Interviewer: What surface does the binder cover?

Designer: A patch near the start of a recombinase family protein from Dasania marina. It includes one face of a helix, the loop and strand that follow, and parts of a neighbouring strand and helix.

Interviewer: The target sequence is: MALIGFARVTSRQQDLEAQLEALNGAGCSDIITSQKTGKTDNNAEQIEALITQAQKGDTVILTKLYRLGHSAHKVLVTLKALHDKGVAVKTLDGQIDTFSDDPTQKAMAQLLVIFADLERSSAADKSASNQEKKPKKGRKNKPLDQAHYAAVKKLSAEGTSISQLSKQFYVSRSEIEKVLDA

The starting binder, an antibody Fv, is: VH: QVQLVQSGAEVKKPGASVKVSCRASGYTGSFLDSSWVRQAPGQGLEWMGWILTRSGTTDYSQKLQGRVTMTTDTSTNTVYMELRTLQSDDTAVYYCARGMYEESGNIIRLNMEVWGQGTTVTVSS VL: DVVMTQSPLSLPVTLGQPASISCRSSQSYVSRFGYILFNWFQQGPGQSPRRLIYKVSNRDSGVPDRFSGSGSGTDFTLKISRVEAEDVGVYYCMQKLGLHYTFGGGTKVEIK

Numbering runs sequentially along each chain. How do the partners meet?

Designer: The heavy chain lies along the target helix bearing E17, L20, E21 and N24, while light CDR-L1 covers the area around target I4, D30 and D58. Every structure here is computed, as is every verdict on whether binding rises, falls or holds. Each round is compared with the best design so far, the incumbent.

Interviewer: We begin with heavy L32I, in CDR-H1, where leucine rests against target L20. True or false: predicted binding changes very little.

Designer: True, so the starting design stays. Isoleucine keeps the L20 contact and also reaches target N24. Either greasy side chain seems able to cover this spot.

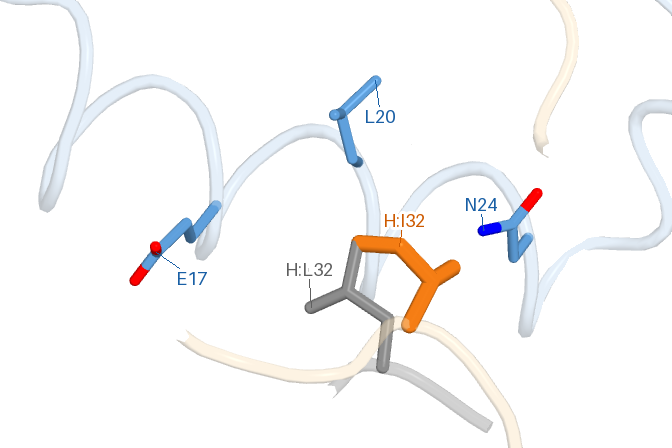
Heavy L32I near target E17, L20 and N24, with the old side chain gray, the new one orange and target residues blue. Dashes in these pictures mark polar contacts in a single prediction; the text goes by what most predictions agree on, which may be fewer bonds.

Interviewer: Heavy L110, in CDR-H3, has no lasting contact with the target. Does heavy L110F weaken or strengthen the modelled association?

Designer: It strengthens it greatly and becomes the incumbent. Phenylalanine meets target N24, heavy D33 gains a hydrogen bond to N24, and heavy W50 and T53 engage target G25 and E21. Heavy L52 lets go of N24, and heavy G105 of target T33. The larger ring probably fills a gap and settles the loops against the helix.

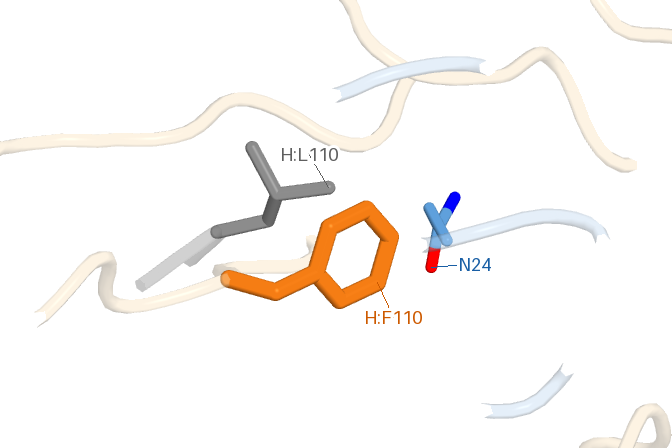
Heavy L110F beside target N24.

Interviewer: Heavy L52, in CDR-H2, lies against target E21 and G25. Characterise the predicted outcome of heavy L52D.

Designer: Severely impaired binding, so leucine stays. The variant cannot be placed reliably on the target. A likely cause is that a nonpolar contact gives way to a charge, here a negative one beside the acidic E21.

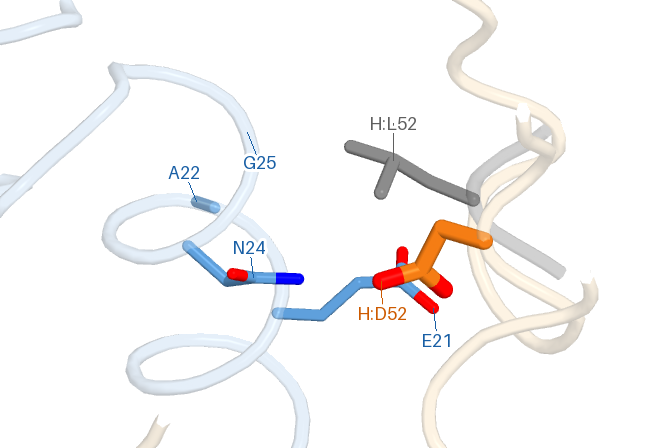
Heavy L52D, laid onto the earlier pose, with target E21, A22, N24 and G25.

Interviewer: Next is light R32H, in CDR-L1. Arginine touches target A2, I4 and Q55, forms a salt bridge with D58 and bonds to D30 through its backbone. True or false: computed binding hardly changes.

Designer: False; it deteriorates, and arginine is kept. Histidine hydrogen-bonds to Q55 and D58, but the salt bridge and the A2, I4 and D30 contacts go, as do some contacts elsewhere. Being shorter and mostly neutral, it probably cannot replace arginine's reach and charge.

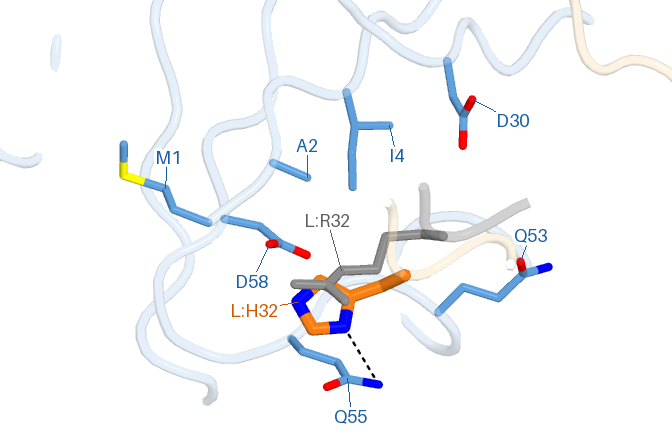
Light R32H among target M1, A2, I4, D30, Q53, Q55 and D58.

Interviewer: Now heavy G105Q, light S31R and light K96S together. The glycine's backbone bonds to target Q35, the serine to target D30 and the lysine to target N24. Is the predicted association weaker or stronger?

Designer: Far weaker, with no dependable binding arrangement, and none is kept. Larger side chains may crowd the first two sites, and serine may fall short of N24, but the blame cannot be divided.

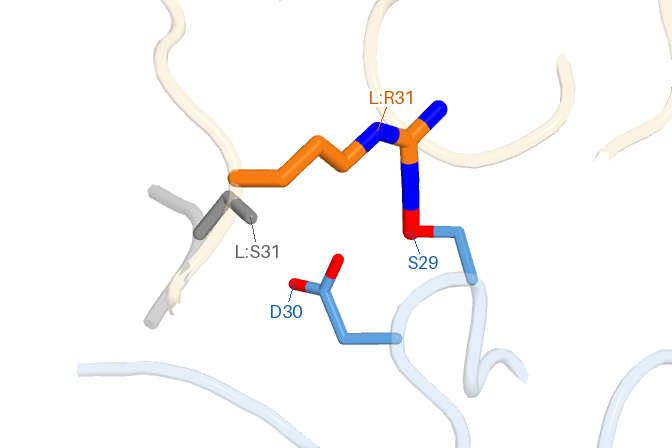
Light S31R beside target S29 and D30.

Interviewer: In the incumbent, heavy L32 touches target L20, E21 and N24. How would you characterise heavy L32P?

Designer: Predicted binding is impaired, so leucine remains. Proline holds no steady contact, and heavy Y101 loses its bond to target Q13. Unlike isoleucine, proline probably cannot reach the helix, and its rigid backbone may distort the loop.

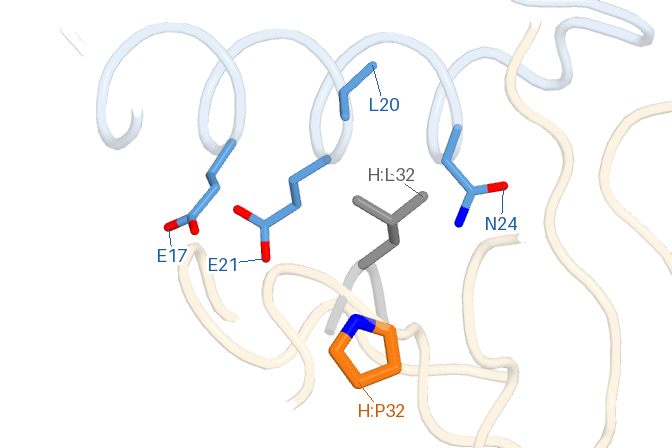
Heavy L32P with target E17, L20, E21 and N24.

Interviewer: The next round combines heavy Y101N, heavy F110R and light K96R. The tyrosine bonds to target Q13 and covers E17 and L20, while the phenylalanine and lysine both meet target N24. True or false: modelled binding stays much the same.

Designer: False; it deteriorates sharply, and the incumbent stands. Heavy N101 only grazes the tyrosine's partners. Heavy R110 hydrogen-bonds to N24, but heavy D33 no longer does, and light R96 bonds to the backbone of target S29 instead. Losing the aromatic rings plausibly costs more than the new bonds repay, though no mutation is isolated.

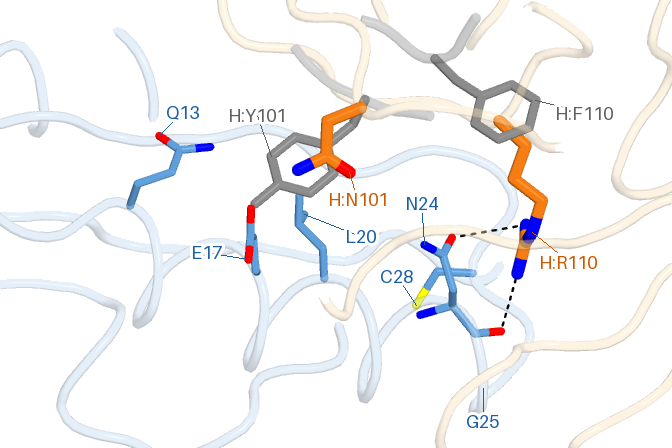
Heavy Y101N and F110R, with the old binder laid onto the new pose, near target Q13, E17, L20, N24, G25 and C28.

Interviewer: Take heavy G29S, L52R and R54K. The glycine skims target E17, and the leucine touches target E21 and G25. The arginine lies over target A18 and forms salt bridges with E17 and E21. Do they weaken or strengthen predicted binding?

Designer: They weaken it greatly and are dropped. No trustworthy complex emerges. Arginine may fit poorly in the leucine's place, and lysine may not bridge the glutamates as well, but either explanation is a guess.

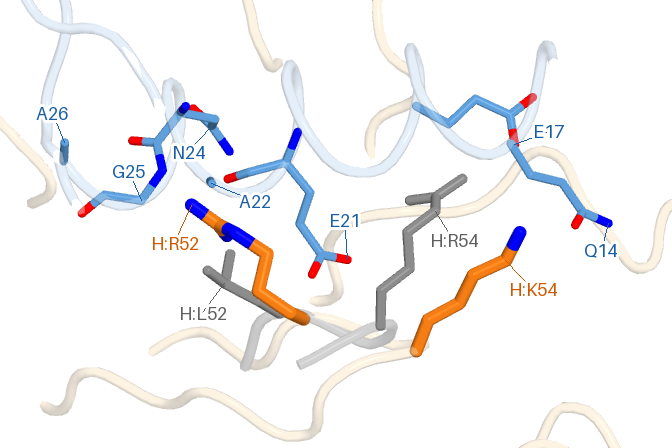
Heavy R54K and L52R, laid onto the earlier pose, with target Q14, E17, E21, A22, N24, G25 and A26.

Interviewer: Heavy I108, in CDR-H3, touches target L20, I31 and T33, and pairs backbone to backbone with I31. Characterise the computed outcome of heavy I108A.

Designer: Essentially unchanged binding, so the incumbent stays. Alanine loses the side-chain contacts with I31 and T33 but keeps L20 and the backbone bond. That suggests the main chain matters more than bulk here.

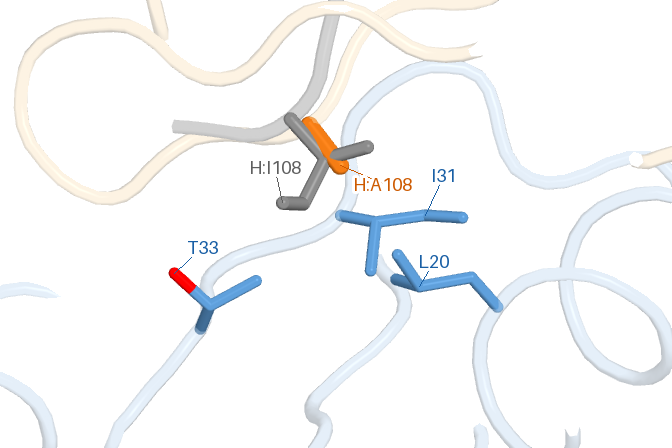
Heavy I108A with target L20, I31 and T33.

Interviewer: Light L99, in CDR-L3, sits against target G25 and A26. True or false: light L99T makes little difference to predicted binding.

Designer: False; binding improves, and this is the new incumbent. Threonine only brushes target G25, A26 and G27, so the contacts don't explain the gain. A smaller, more polar residue may simply sit more comfortably at the helix's end.

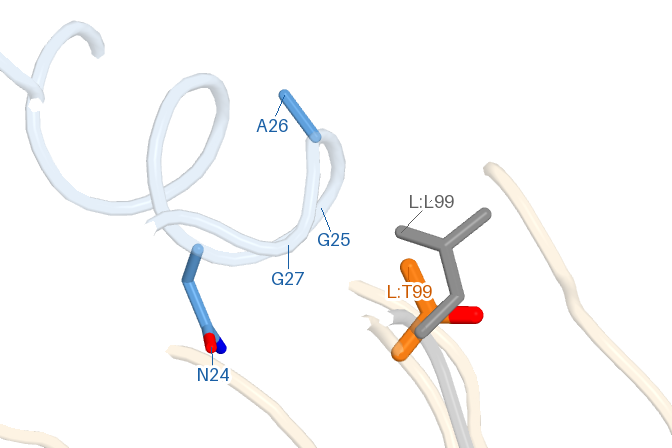
Light L99T with target N24, G25, A26 and G27.

Interviewer: Light F33, in CDR-L1, nestles among target I4, D30, I32 and Q53. Does light F33H weaken or strengthen the modelled association?

Designer: It weakens it greatly, so phenylalanine stays. The binder shifts, leaving histidine against target K90 and light R32 against target F99, away from their former partners. The patch formed by the target's isoleucines probably needs a nonpolar ring to hold the loop in place.

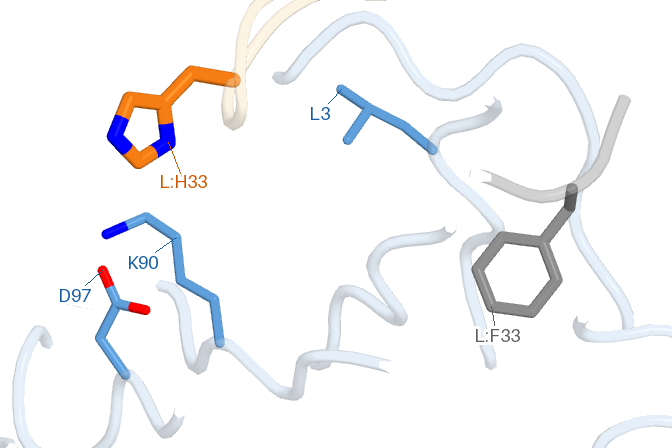
Light F33H, with the old binder laid onto the new pose, near target L3, K90 and D97.

Interviewer: Heavy N106, in CDR-H3, pairs its backbone with that of target T33, and touches and hydrogen-bonds to target Q46. What outcome is predicted for heavy N106R?

Designer: Badly impaired binding, and it is not kept. The variant finds no convincing position on the target. A long, charged side chain may be hard to accommodate where this loop meets the strand.

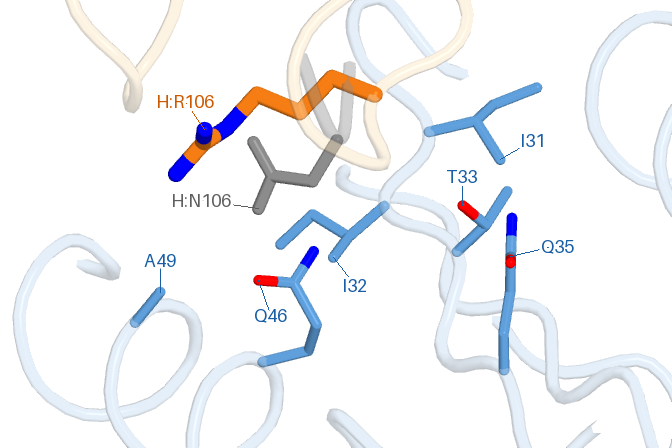
Heavy N106R with target I31, I32, T33, Q35, Q46 and A49.

Interviewer: Heavy N106G replaces the same asparagine, with its bonds to T33 and Q46. True or false: computed binding changes very little.

Designer: True, and the incumbent remains. Glycine gives up Q46 but keeps the backbone pairing with T33. The Q46 bond therefore looks dispensable, and arginine's trouble more likely comes from its own size or charge.

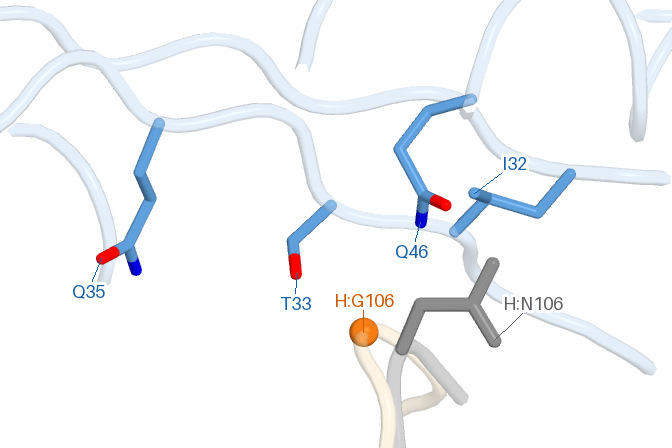
Heavy N106G with target I32, T33, Q35 and Q46.

Interviewer: Now light D60A, K96R and H100V. The lysine, in CDR-L3, bonds to target N24. The aspartate in CDR-L2 and the histidine in CDR-L3 have no lasting target contact. Is the expected association weaker or stronger?

Designer: Much stronger, and all three enter the incumbent. Light R96 lies against N24 and bonds to both its side chain and backbone, while light A60 and V100 stay off the target. CDR-H3 also adjusts: heavy I107 meets target L20 and I31, and heavy N106 meets target I32 but loses its backbone pairing with T33. The fuller grip on N24 is a plausible cause, but the others may act indirectly, and light K96R also featured in an earlier losing combination.

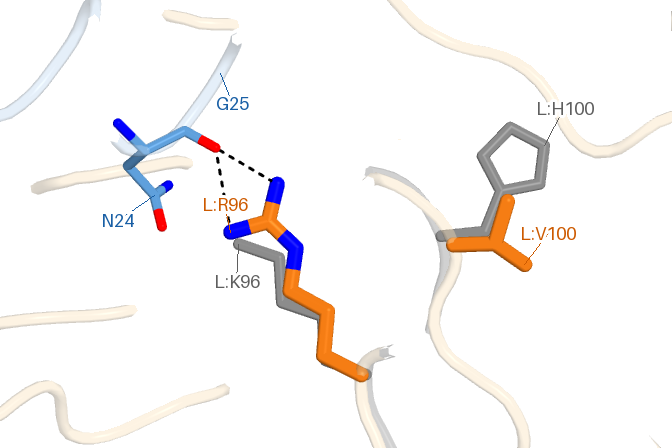
Light K96R and H100V with target N24 and G25.

Interviewer: In this incumbent, heavy I108 no longer holds a steady target contact. Characterise heavy I108V.

Designer: Predicted binding is about the same, so isoleucine stays. Valine also remains clear of the target, although light Y35 picks up target D30. As with alanine, trimming this side chain seems to cost little.

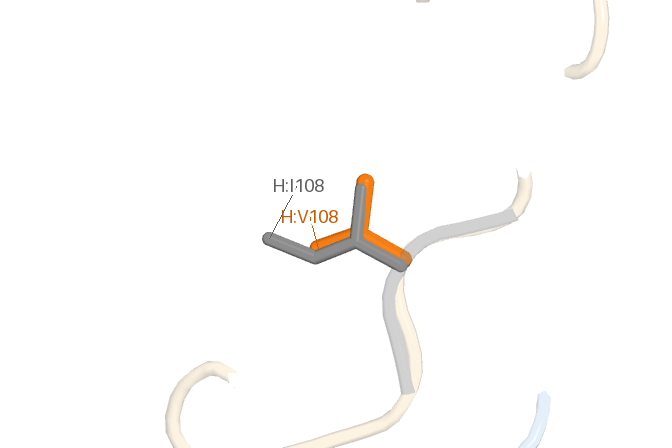
Heavy I108V, with no target residue close enough to draw.

Interviewer: Heavy T53, in CDR-H2, bonds through its backbone to target E21. True or false: heavy T53P leaves modelled binding largely as it is.

Designer: True, and the incumbent holds. Proline has no backbone NH to donate and only grazes E21. Neighbouring residues that also hold the glutamate may make up for the loss.

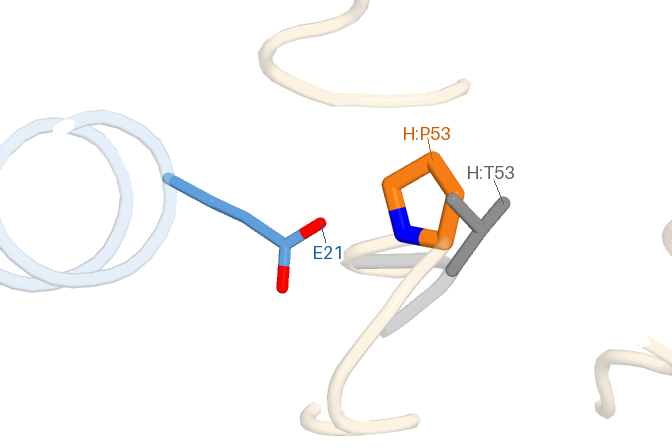
Heavy T53P beside target E21.

Interviewer: Heavy S55 also bonds to target E21 through its backbone. Does heavy S55T weaken or strengthen predicted binding?

Designer: It does neither, so serine stays. Threonine makes only faint contact with E21, while heavy T53 gains a hydrogen bond to it. The loop appears able to trade one bond for another.

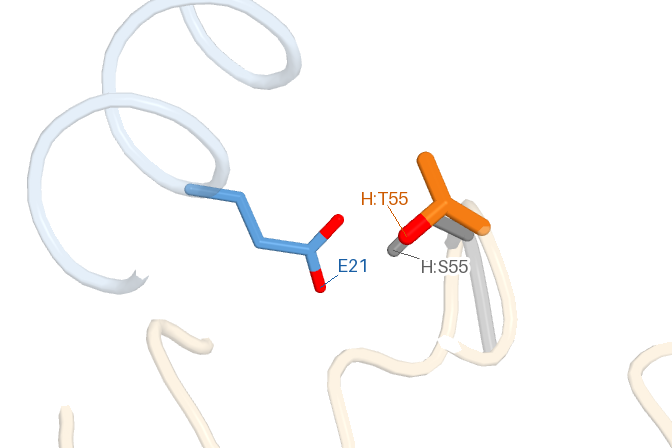
Heavy S55T beside target E21.

Interviewer: Which design comes out best overall?

Designer: The one carrying heavy L110F and light D60A, K96R, L99T and H100V. Its modelled interface is confident, and it is predicted to bind far better than the start.

Its sequence is: VH: QVQLVQSGAEVKKPGASVKVSCRASGYTGSFLDSSWVRQAPGQGLEWMGWILTRSGTTDYSQKLQGRVTMTTDTSTNTVYMELRTLQSDDTAVYYCARGMYEESGNIIRFNMEVWGQGTTVTVSS VL: DVVMTQSPLSLPVTLGQPASISCRSSQSYVSRFGYILFNWFQQGPGQSPRRLIYKVSNRASGVPDRFSGSGSGTDFTLKISRVEAEDVGVYYCMQRLGTVYTFGGGTKVEIK

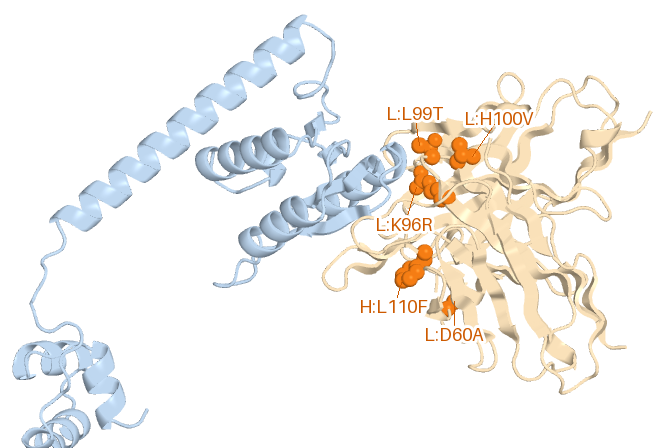
The final complex, with the target pale blue, the binder pale orange and side chains that differ from the start as orange spheres.

Interviewer: What does this target want from a binder?

Designer: The predictions favor a close fit around target N24, which is hydrogen-bonded by heavy D33, heavy R109 and light R96. They also prefer phenylalanine to leucine at heavy 110, although its direct contact does not persist in the final model. Along the helix, they favor nonpolar cover from heavy L32, L52 and Y101, with heavy R54 facing the acidic E17 and E21.

On the other side, they favor a long, positive side chain at light 32 for target D58, and a nonpolar ring at light 33 for target I4 and I32. Heavy CDR-H3 pairs its backbone with the target strand at I31 and tolerates smaller residues at heavy 106 and 108. Heavy 53 and 55 allow some variation, and threonine is preferred to leucine at light 99.

They argue against aspartate at heavy 52, proline at heavy 32, arginine at heavy 106, and histidine at light 32 or 33.